# Mutating a nanobody against NADPH azoreductase

The starting design is a 124-residue nanobody with no reliably predicted position on its target, NADPH azoreductase from Actinomycetes. Every structure and binding effect described here is computed, not measured.

Target sequence: MPVLHVIVASTRPGRVGPAVARWCAAVAADHGGFDVRTVDLADIGLPFLDEPEHPATGRYHHQHTKDWSTLVDSADAFVFVMPEYNFGFPAVAKNAVDFLYTEWRHKPVGFVSYGMSSGGVRAVQMFKQVVTTVKMHPVTEAVAIPFVNGVIEDGEAADDPGRRAACVRMLDELERLSAALAPLRGERVAS

Starting nanobody: EVQLLESGGGEVQPGGSLRLSCAASGFLLIAHAVSWYRQAPGKQREWVSTIYSEALIKYAESVKGRFTISRDNAKNTLYLQMSSLRAEDTAVYYCARAKRLTAPHGKLDSADVWGQGTLVTVKP

Computed backbone of the complex, before any changes:
Amino acid sequence: MPVLHVIVASTRPGRVGPAVARWCAAVAADHGGFDVRTVDLADIGLPFLDEPEHPATGRYHHQHTKDWSTLVDSADAFVFVMPEYNFGFPAVAKNAVDFLYTEWRHKPVGFVSYGMSSGGVRAVQMFKQVVTTVKMHPVTEAVAIPFVNGVIEDGEAADDPGRRAACVRMLDELERLSAALAPLRGERVAS
Amino acid sequence: EVQLLESGGGEVQPGGSLRLSCAASGFLLIAHAVSWYRQAPGKQREWVSTIYSEALIKYAESVKGRFTISRDNAKNTLYLQMSSLRAEDTAVYYCARAKRLTAPHGKLDSADVWGQGTLVTVKP
């Protein structure tokens, strides 16, 4: 069963990202195509990029990088759950991608974005150029949640049929593309 | 510096409960398979439980249904909730980090970091 990381790509106190990620992870669990793992960047706690060598070398100096590498390498697909900050992606998301190189290669990526009126779509468009340079493959289906605070009830994101359907379409694309890309990673077909 | 530090051991009556903690420093628990082992007086160290992920947890048959392994990623701490304790549970309990995320459980040589241990005594 392929592994999906649902990455909580925010760290500020009072963020709603964990609630949105729990919703996404629950939809992914019901979908059944993946072994779902939530990865919260606040728990990972990466400093600003501090590796002396280019990540393409794979020669990581710091334990926090080695741990991050091990975790990311174990995934077959990603979903970034991210807010739009100042028309762009959060600094922590960029930093997390910048630490590694080969671990991202030829894995599909989807987005669950949120914010005010845009639902985070500007952040997603800007982040796509980041993820494609490290050879992740964005899927077209995505979830965008406008006015996200209005969908949070008792610390949980409300389930909405349209939003769920978009998430399921995104997961379907991630599953198909993950399987198609596996030979490019030199991986054996799962038994 | 990579370290594991156990705490929470003590004396307890049969049928009682204890929660052991293992604080990790210098690395992230979420990136590793982590285990509890125990060593009773005069016996070899034996495997108790391993968490590979929140969805993949293994227990020794002797503790299944009585012990629960968990971790708090925000605090970078591993736990062992022990209940229905018996005299044969008396041991020094150790937490351990596996050499690899896919390392087989139950082998002492599959671990590369060990804590100092915490003593659990089940007494009448």

Residues are numbered sequentially along each chain, not by an antibody scheme. Each trial mutates the best design so far, called the baseline, and is compared with it.

## Trial 1

The mutation is P to D at position 104 in CDR3, where the proline has no assignable contacts. Predicted binding drops. Trading a rigid ring for a negative charge leaves the nanobody unplaced, so contacts cannot explain the loss.

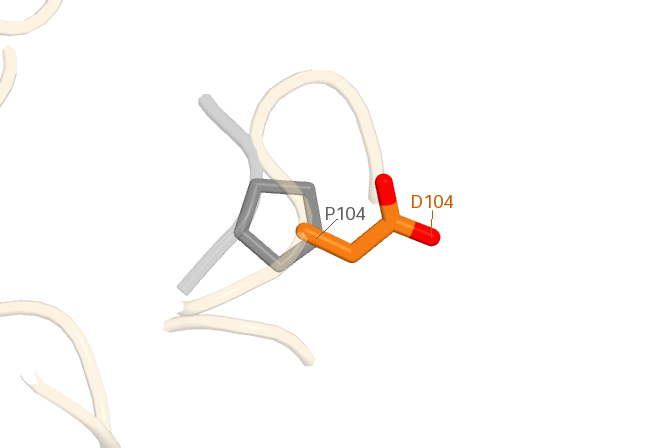
P to D at position 104, with no target residue near enough to draw; close-ups show old side chains in gray, new ones in orange and target residues in blue. Only one of the repeated predictions is pictured each time, with dashes for its possible hydrogen bonds; the text counts only contacts that most of the models share.

## Trial 2

CDR1 takes F to E at position 27 and H to Y at position 32, while CDR2 takes Y to S at position 52. None of the old residues has a known partner. Set against the baseline, the variant is a weaker predicted binder. It remains unplaced, and the mutations' effects cannot be separated here.

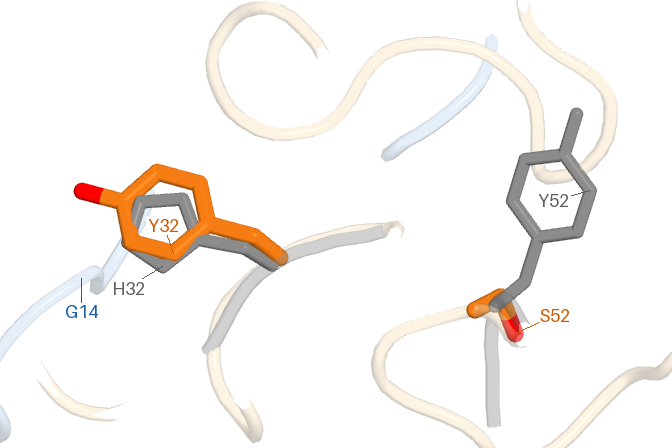
H to Y at position 32 and Y to S at position 52, superimposed, with target G14.

## Trial 3

The same ring-bearing residues change differently: F to G at position 27, H to R at position 32 and Y to D at position 52. Adding these mutations is expected to weaken binding. The extra flexibility and charges produce no defined interface.

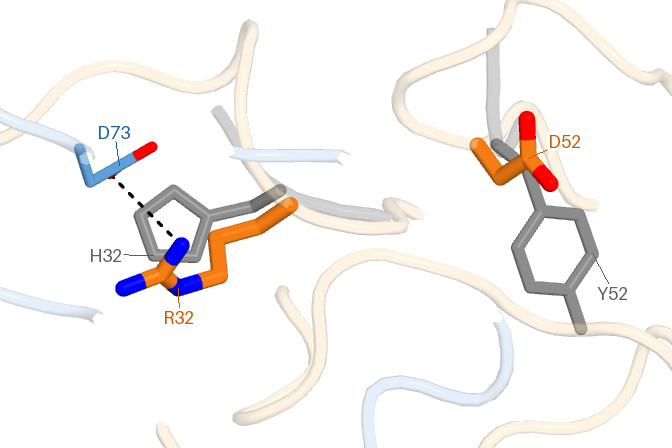
H to R at position 32 and Y to D at position 52, superimposed, with target D73.

## Trial 4

L to F at position 28 and I to W at position 30 enlarge two aliphatic CDR1 residues whose partners are undefined. Placed in the baseline, they shift predicted binding unfavorably. Aromatic bulk here does not settle the nanobody on a site.

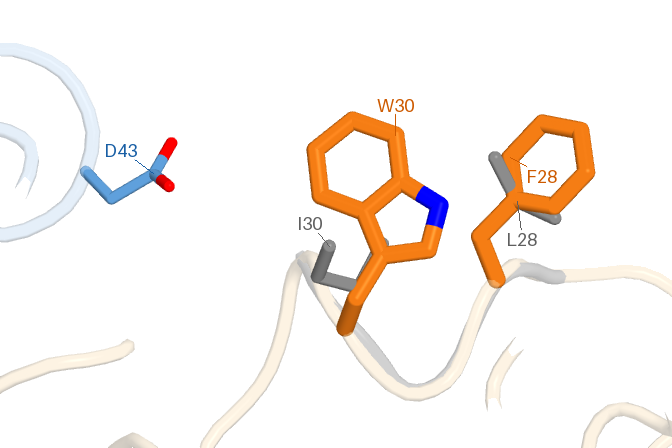
L to F at position 28 and I to W at position 30, superimposed, with target D43.

## Trial 5

F to Y at position 27 adds a hydroxyl to a CDR1 ring with no established contacts. Relative to the baseline, it lowers predicted affinity. Placement stays uncertain, leaving the cause unclear.

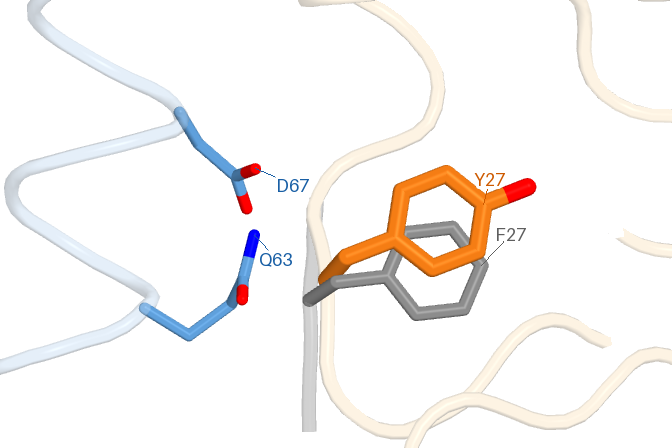
F to Y at position 27, with target Q63 and D67.

## Trial 6

F to Y at position 27 is paired with Y to L at position 52, again with no old contacts to go on. Judged against the baseline, the pair diminishes modelled binding. No dependable interface emerges, and the starting design remains the baseline.

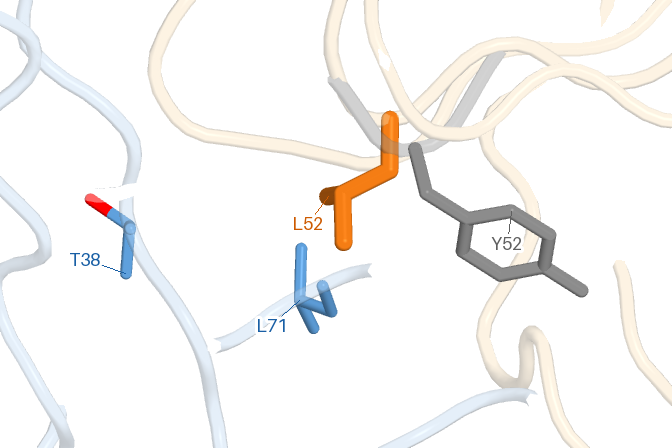
Y to L at position 52, superimposed, with target T38 and L71.

## Trial 7

H to Y at position 32 is tried alone, replacing a CDR1 histidine with no identifiable partner. Predicted binding rises sharply, and this variant becomes the baseline.

The nanobody now has a defined position. Y32 hydrogen-bonds to Q63 and D67, about a turn apart on a target helix, and rests against D67. Tyrosine's longer reach probably lets its hydroxyl meet these polar groups while the ring supplies packing. Trial 2 contains the same mutation, which suggests that one or both of its companions cancel the benefit.

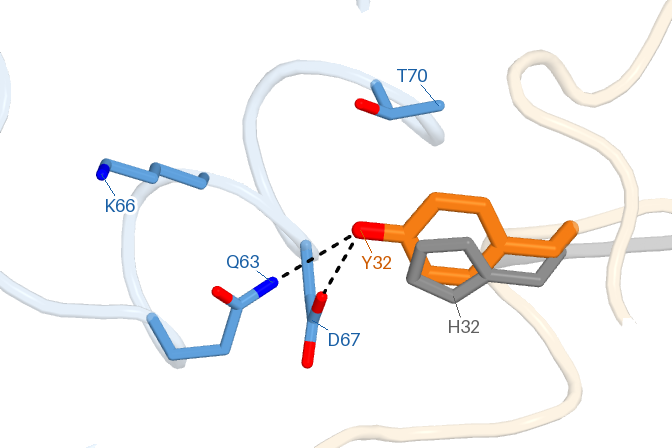
H to Y at position 32, with target Q63, K66, D67 and T70.

## Trial 8

The mutations are A to H at position 31 and Y to Q at position 32. Both old residues lie against target D67, and Y32 also hydrogen-bonds to it and to Q63. The variant is predicted to bind far more weakly than the baseline.

The nanobody sits differently: H31 touches and hydrogen-bonds to target D35, while Q32 has no lasting partner. Losing the tyrosine, crowding the alanine's spot, or both may dislodge CDR1 from the helix.

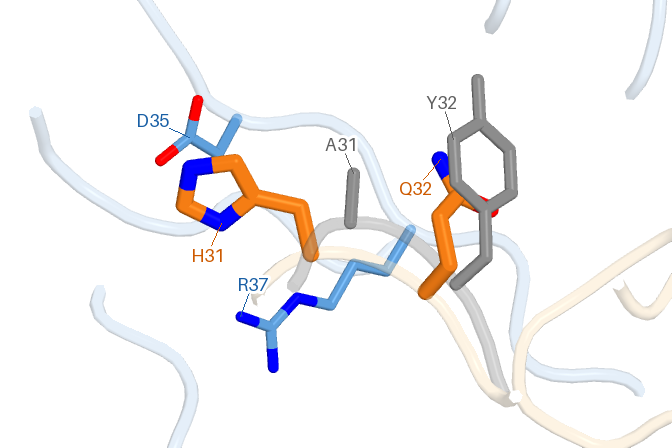
A to H at position 31 and Y to Q at position 32, superimposed, with target D35 and R37.

## Trial 9

Y to L at position 32 comes with Y to K at position 52. Y32 holds target Q63 and D67, whereas Y52 only grazes target R37. These mutations are expected to make binding much weaker.

The nanobody loses its defined position. Leucine cannot reproduce the hydroxyl's hydrogen bonds, and lysine brings positive charge near R37; either could contribute.

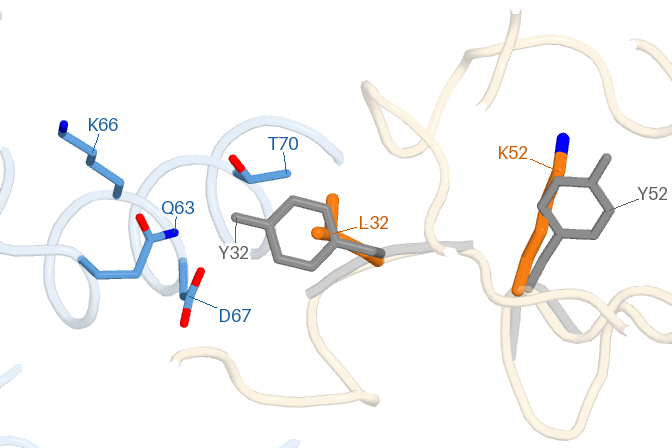
Y to L at position 32 and Y to K at position 52, superimposed, with target Q63, K66, D67 and T70.

## Trial 10

CDR2 takes E to M at position 54 and L to W at position 56. E54 brushes R37 and T38 on a target strand, and L56 has no consistent contact. In the baseline, the pair shifts predicted binding very unfavorably.

No reliable interface remains. Removing a negative charge near R37 may matter, as may the bulk of tryptophan.

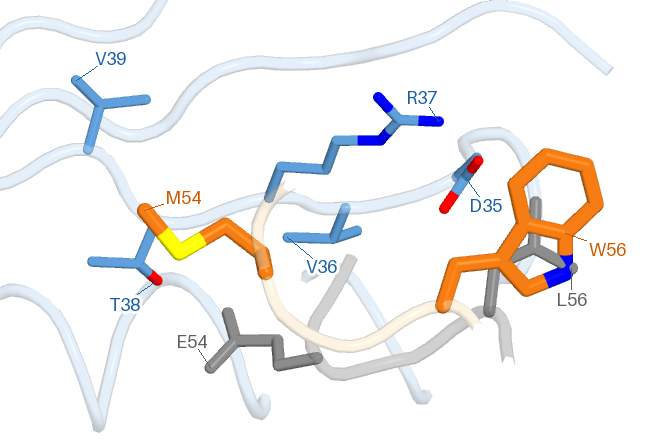
E to M at position 54 and L to W at position 56, with target D35 through V39.

## Trial 11

Y to R at position 32 joins L to F at position 101. Y32 bonds to the target helix, while L101 in CDR3 leans on target R37. The pair lowers predicted affinity far below the baseline.

Placement becomes uncertain. Arginine might seem to suit acidic D67, but it lacks tyrosine's ring and would lie near target K66. The larger phenylalanine could also be responsible.

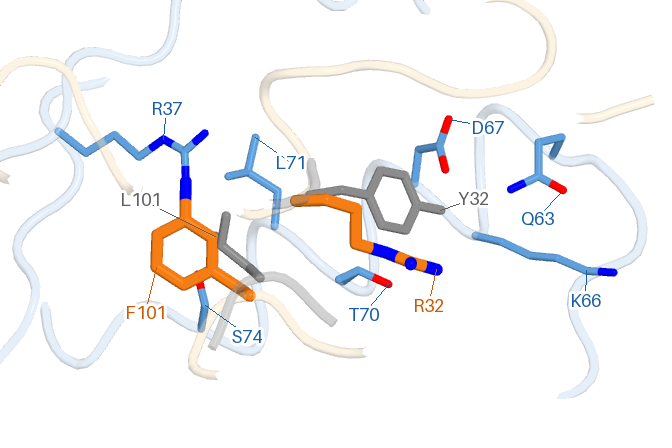
Y to R at position 32 and L to F at position 101, with target R37, Q63, K66, D67 and L71.

## Trial 12

E to D at position 54 shortens the side chain that skims target R37 and T38, keeping its charge. Judged against the baseline, it greatly diminishes predicted binding.

The nanobody no longer docks convincingly. Charge alone appears insufficient here, though such light contacts do not explain so large a loss.

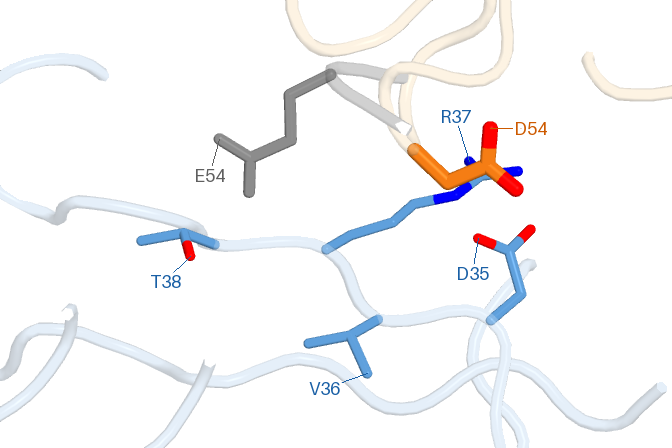
E to D at position 54, superimposed, with target D35 through T38.

## Trial 13

This trial combines A to Q at position 33, E to D at position 54 and A to T at position 55. A33 has no persistent contact, E54 skims target R37 and T38, and A55 just reaches target D35. Predicted binding rises, and all three mutations enter the baseline.

CDR2 now lies along the target strand. D54 forms a backbone-to-backbone hydrogen bond with V36, packs against V36 and R37, and hydrogen-bonds to the backbone and side chain of T38. T55 nestles against target A29 and V36 and bonds to the V36 backbone. Binder L56 gains packing with target D35, and binder L101 with target T70, while Q33 stays unengaged.

Since D54 alone is harmful in trial 12, its fit apparently depends on its companions. T55, offering both a methyl and a hydroxyl, may seat the loop, but an indirect role for Q33 remains possible.

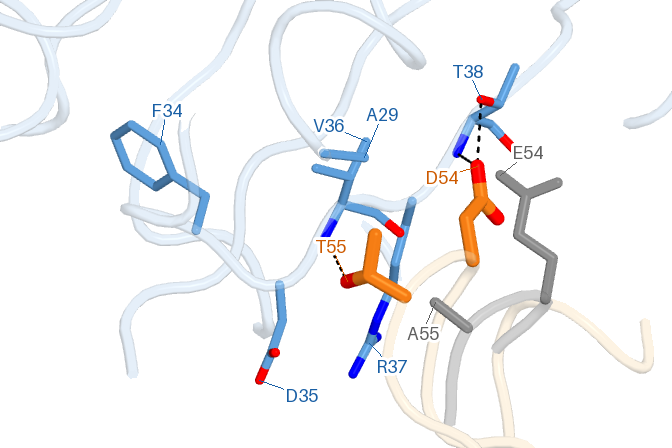
E to D at position 54 and A to T at position 55, with target A29 and F34 through T38.

## Trial 14

D to A at position 54 removes the carboxylate from the residue engaging target V36, R37 and T38. Set against the baseline, the variant is a far weaker predicted binder.

The defined interface disappears. Alanine could still offer a backbone hydrogen bond, so the loss suggests that this loop arrangement needs the aspartate side chain, probably for its hold on T38.

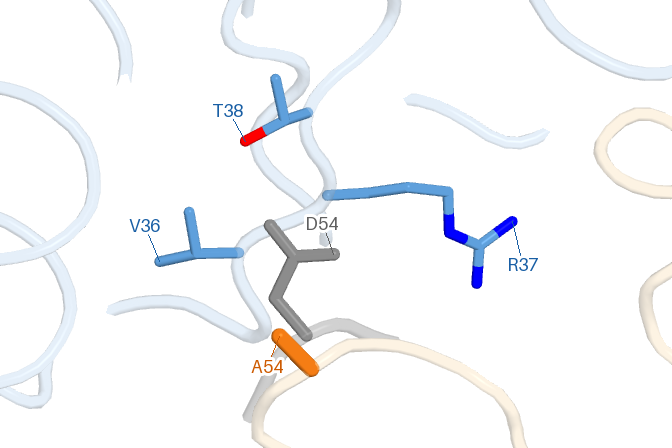
D to A at position 54, with target V36, R37 and T38.

## Trial 15

The mutations are L to R at position 28 and T to L at position 55. L28 packs against target I44 and D67 and bonds to D67 through its own backbone. T55 contacts target A29 and V36. Adding the pair is expected to weaken binding greatly.

The nanobody is again unplaced. Arginine may suit nonpolar I44 poorly, and leucine is larger than threonine and lacks its hydroxyl. Neither effect is isolated.

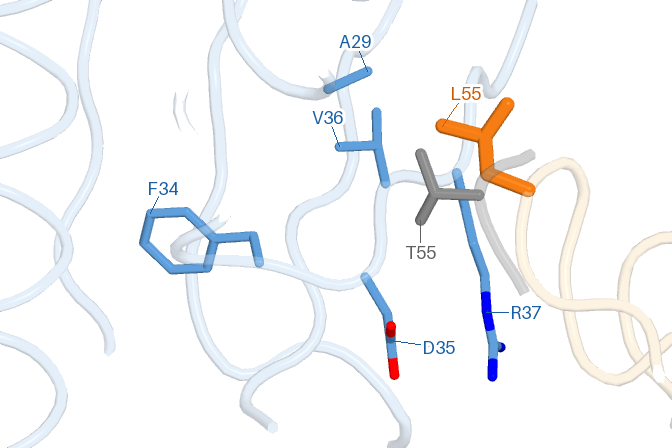
T to L at position 55, superimposed, with target A29 and F34 through R37.

## Trial 16

S to T at position 53 accompanies A to R at position 103. S53 lightly touches target D35, V36 and R37, while A103 in CDR3 has no regular partner. Placed in the baseline, the pair shifts predicted binding favorably, and both are kept.

T53 packs against target D35 and R37, and R103 grazes target M1, P2 and V3. Binder L101 trades target T70 for L71 and S74. Threonine's extra methyl may fill space along the strand, though a CDR3 adjustment could also account for the gain.

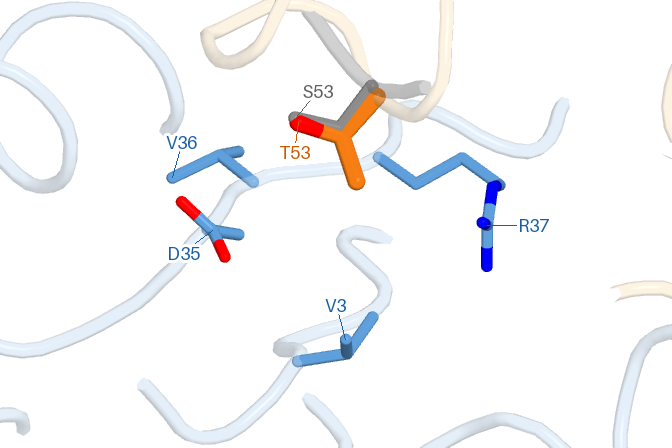
S to T at position 53, with target V3, D35, V36 and R37.

## The resulting design

The best design comes from trial 16 and carries Y32, Q33, T53, D54, T55 and R103. It has a confidently modelled interface and is predicted to bind far better than the start.

Final nanobody: EVQLLESGGGEVQPGGSLRLSCAASGFLLIAYQVSWYRQAPGKQREWVSTIYTDTLIKYAESVKGRFTISRDNAKNTLYLQMSSLRAEDTAVYYCARAKRLTRPHGKLDSADVWGQGTLVTVKP

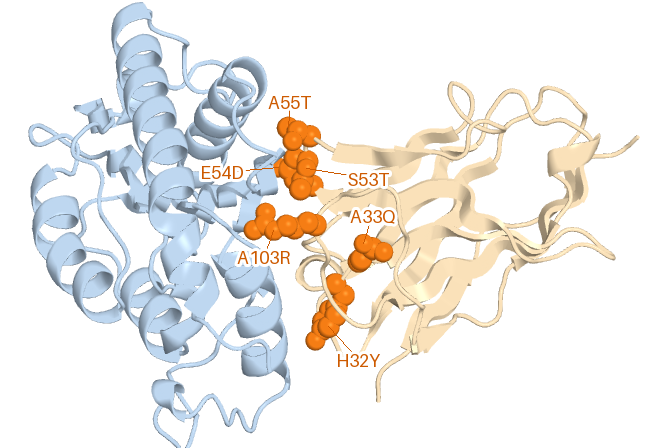
The final complex, with the target pale blue, the nanobody pale orange and side chains that differ from the start as orange spheres.

## What this target wants

The predictions favor a binder that spans the target's Q63 to S74 helical face and its D35 to T38 strand. At the helix, they favor tyrosine at binder position 32, combining packing with hydrogen bonds. Nonpolar binder residues L28, I30, A31 and L101 add packing, though none is tested alone.

At the strand, they favor compact polar side chains in CDR2: aspartate at position 54 between threonines at 53 and 55. That aspartate succeeds only in designs that also carry Q33 and T55, so these are best kept together.

The predictions disfavor alanine at binder position 54 and tyrosine at 27. With less certainty about individual causes, they also disfavor combinations that replace Y32, enlarge the nonpolar packing residues or put bulky hydrophobic side chains at positions 54 to 56.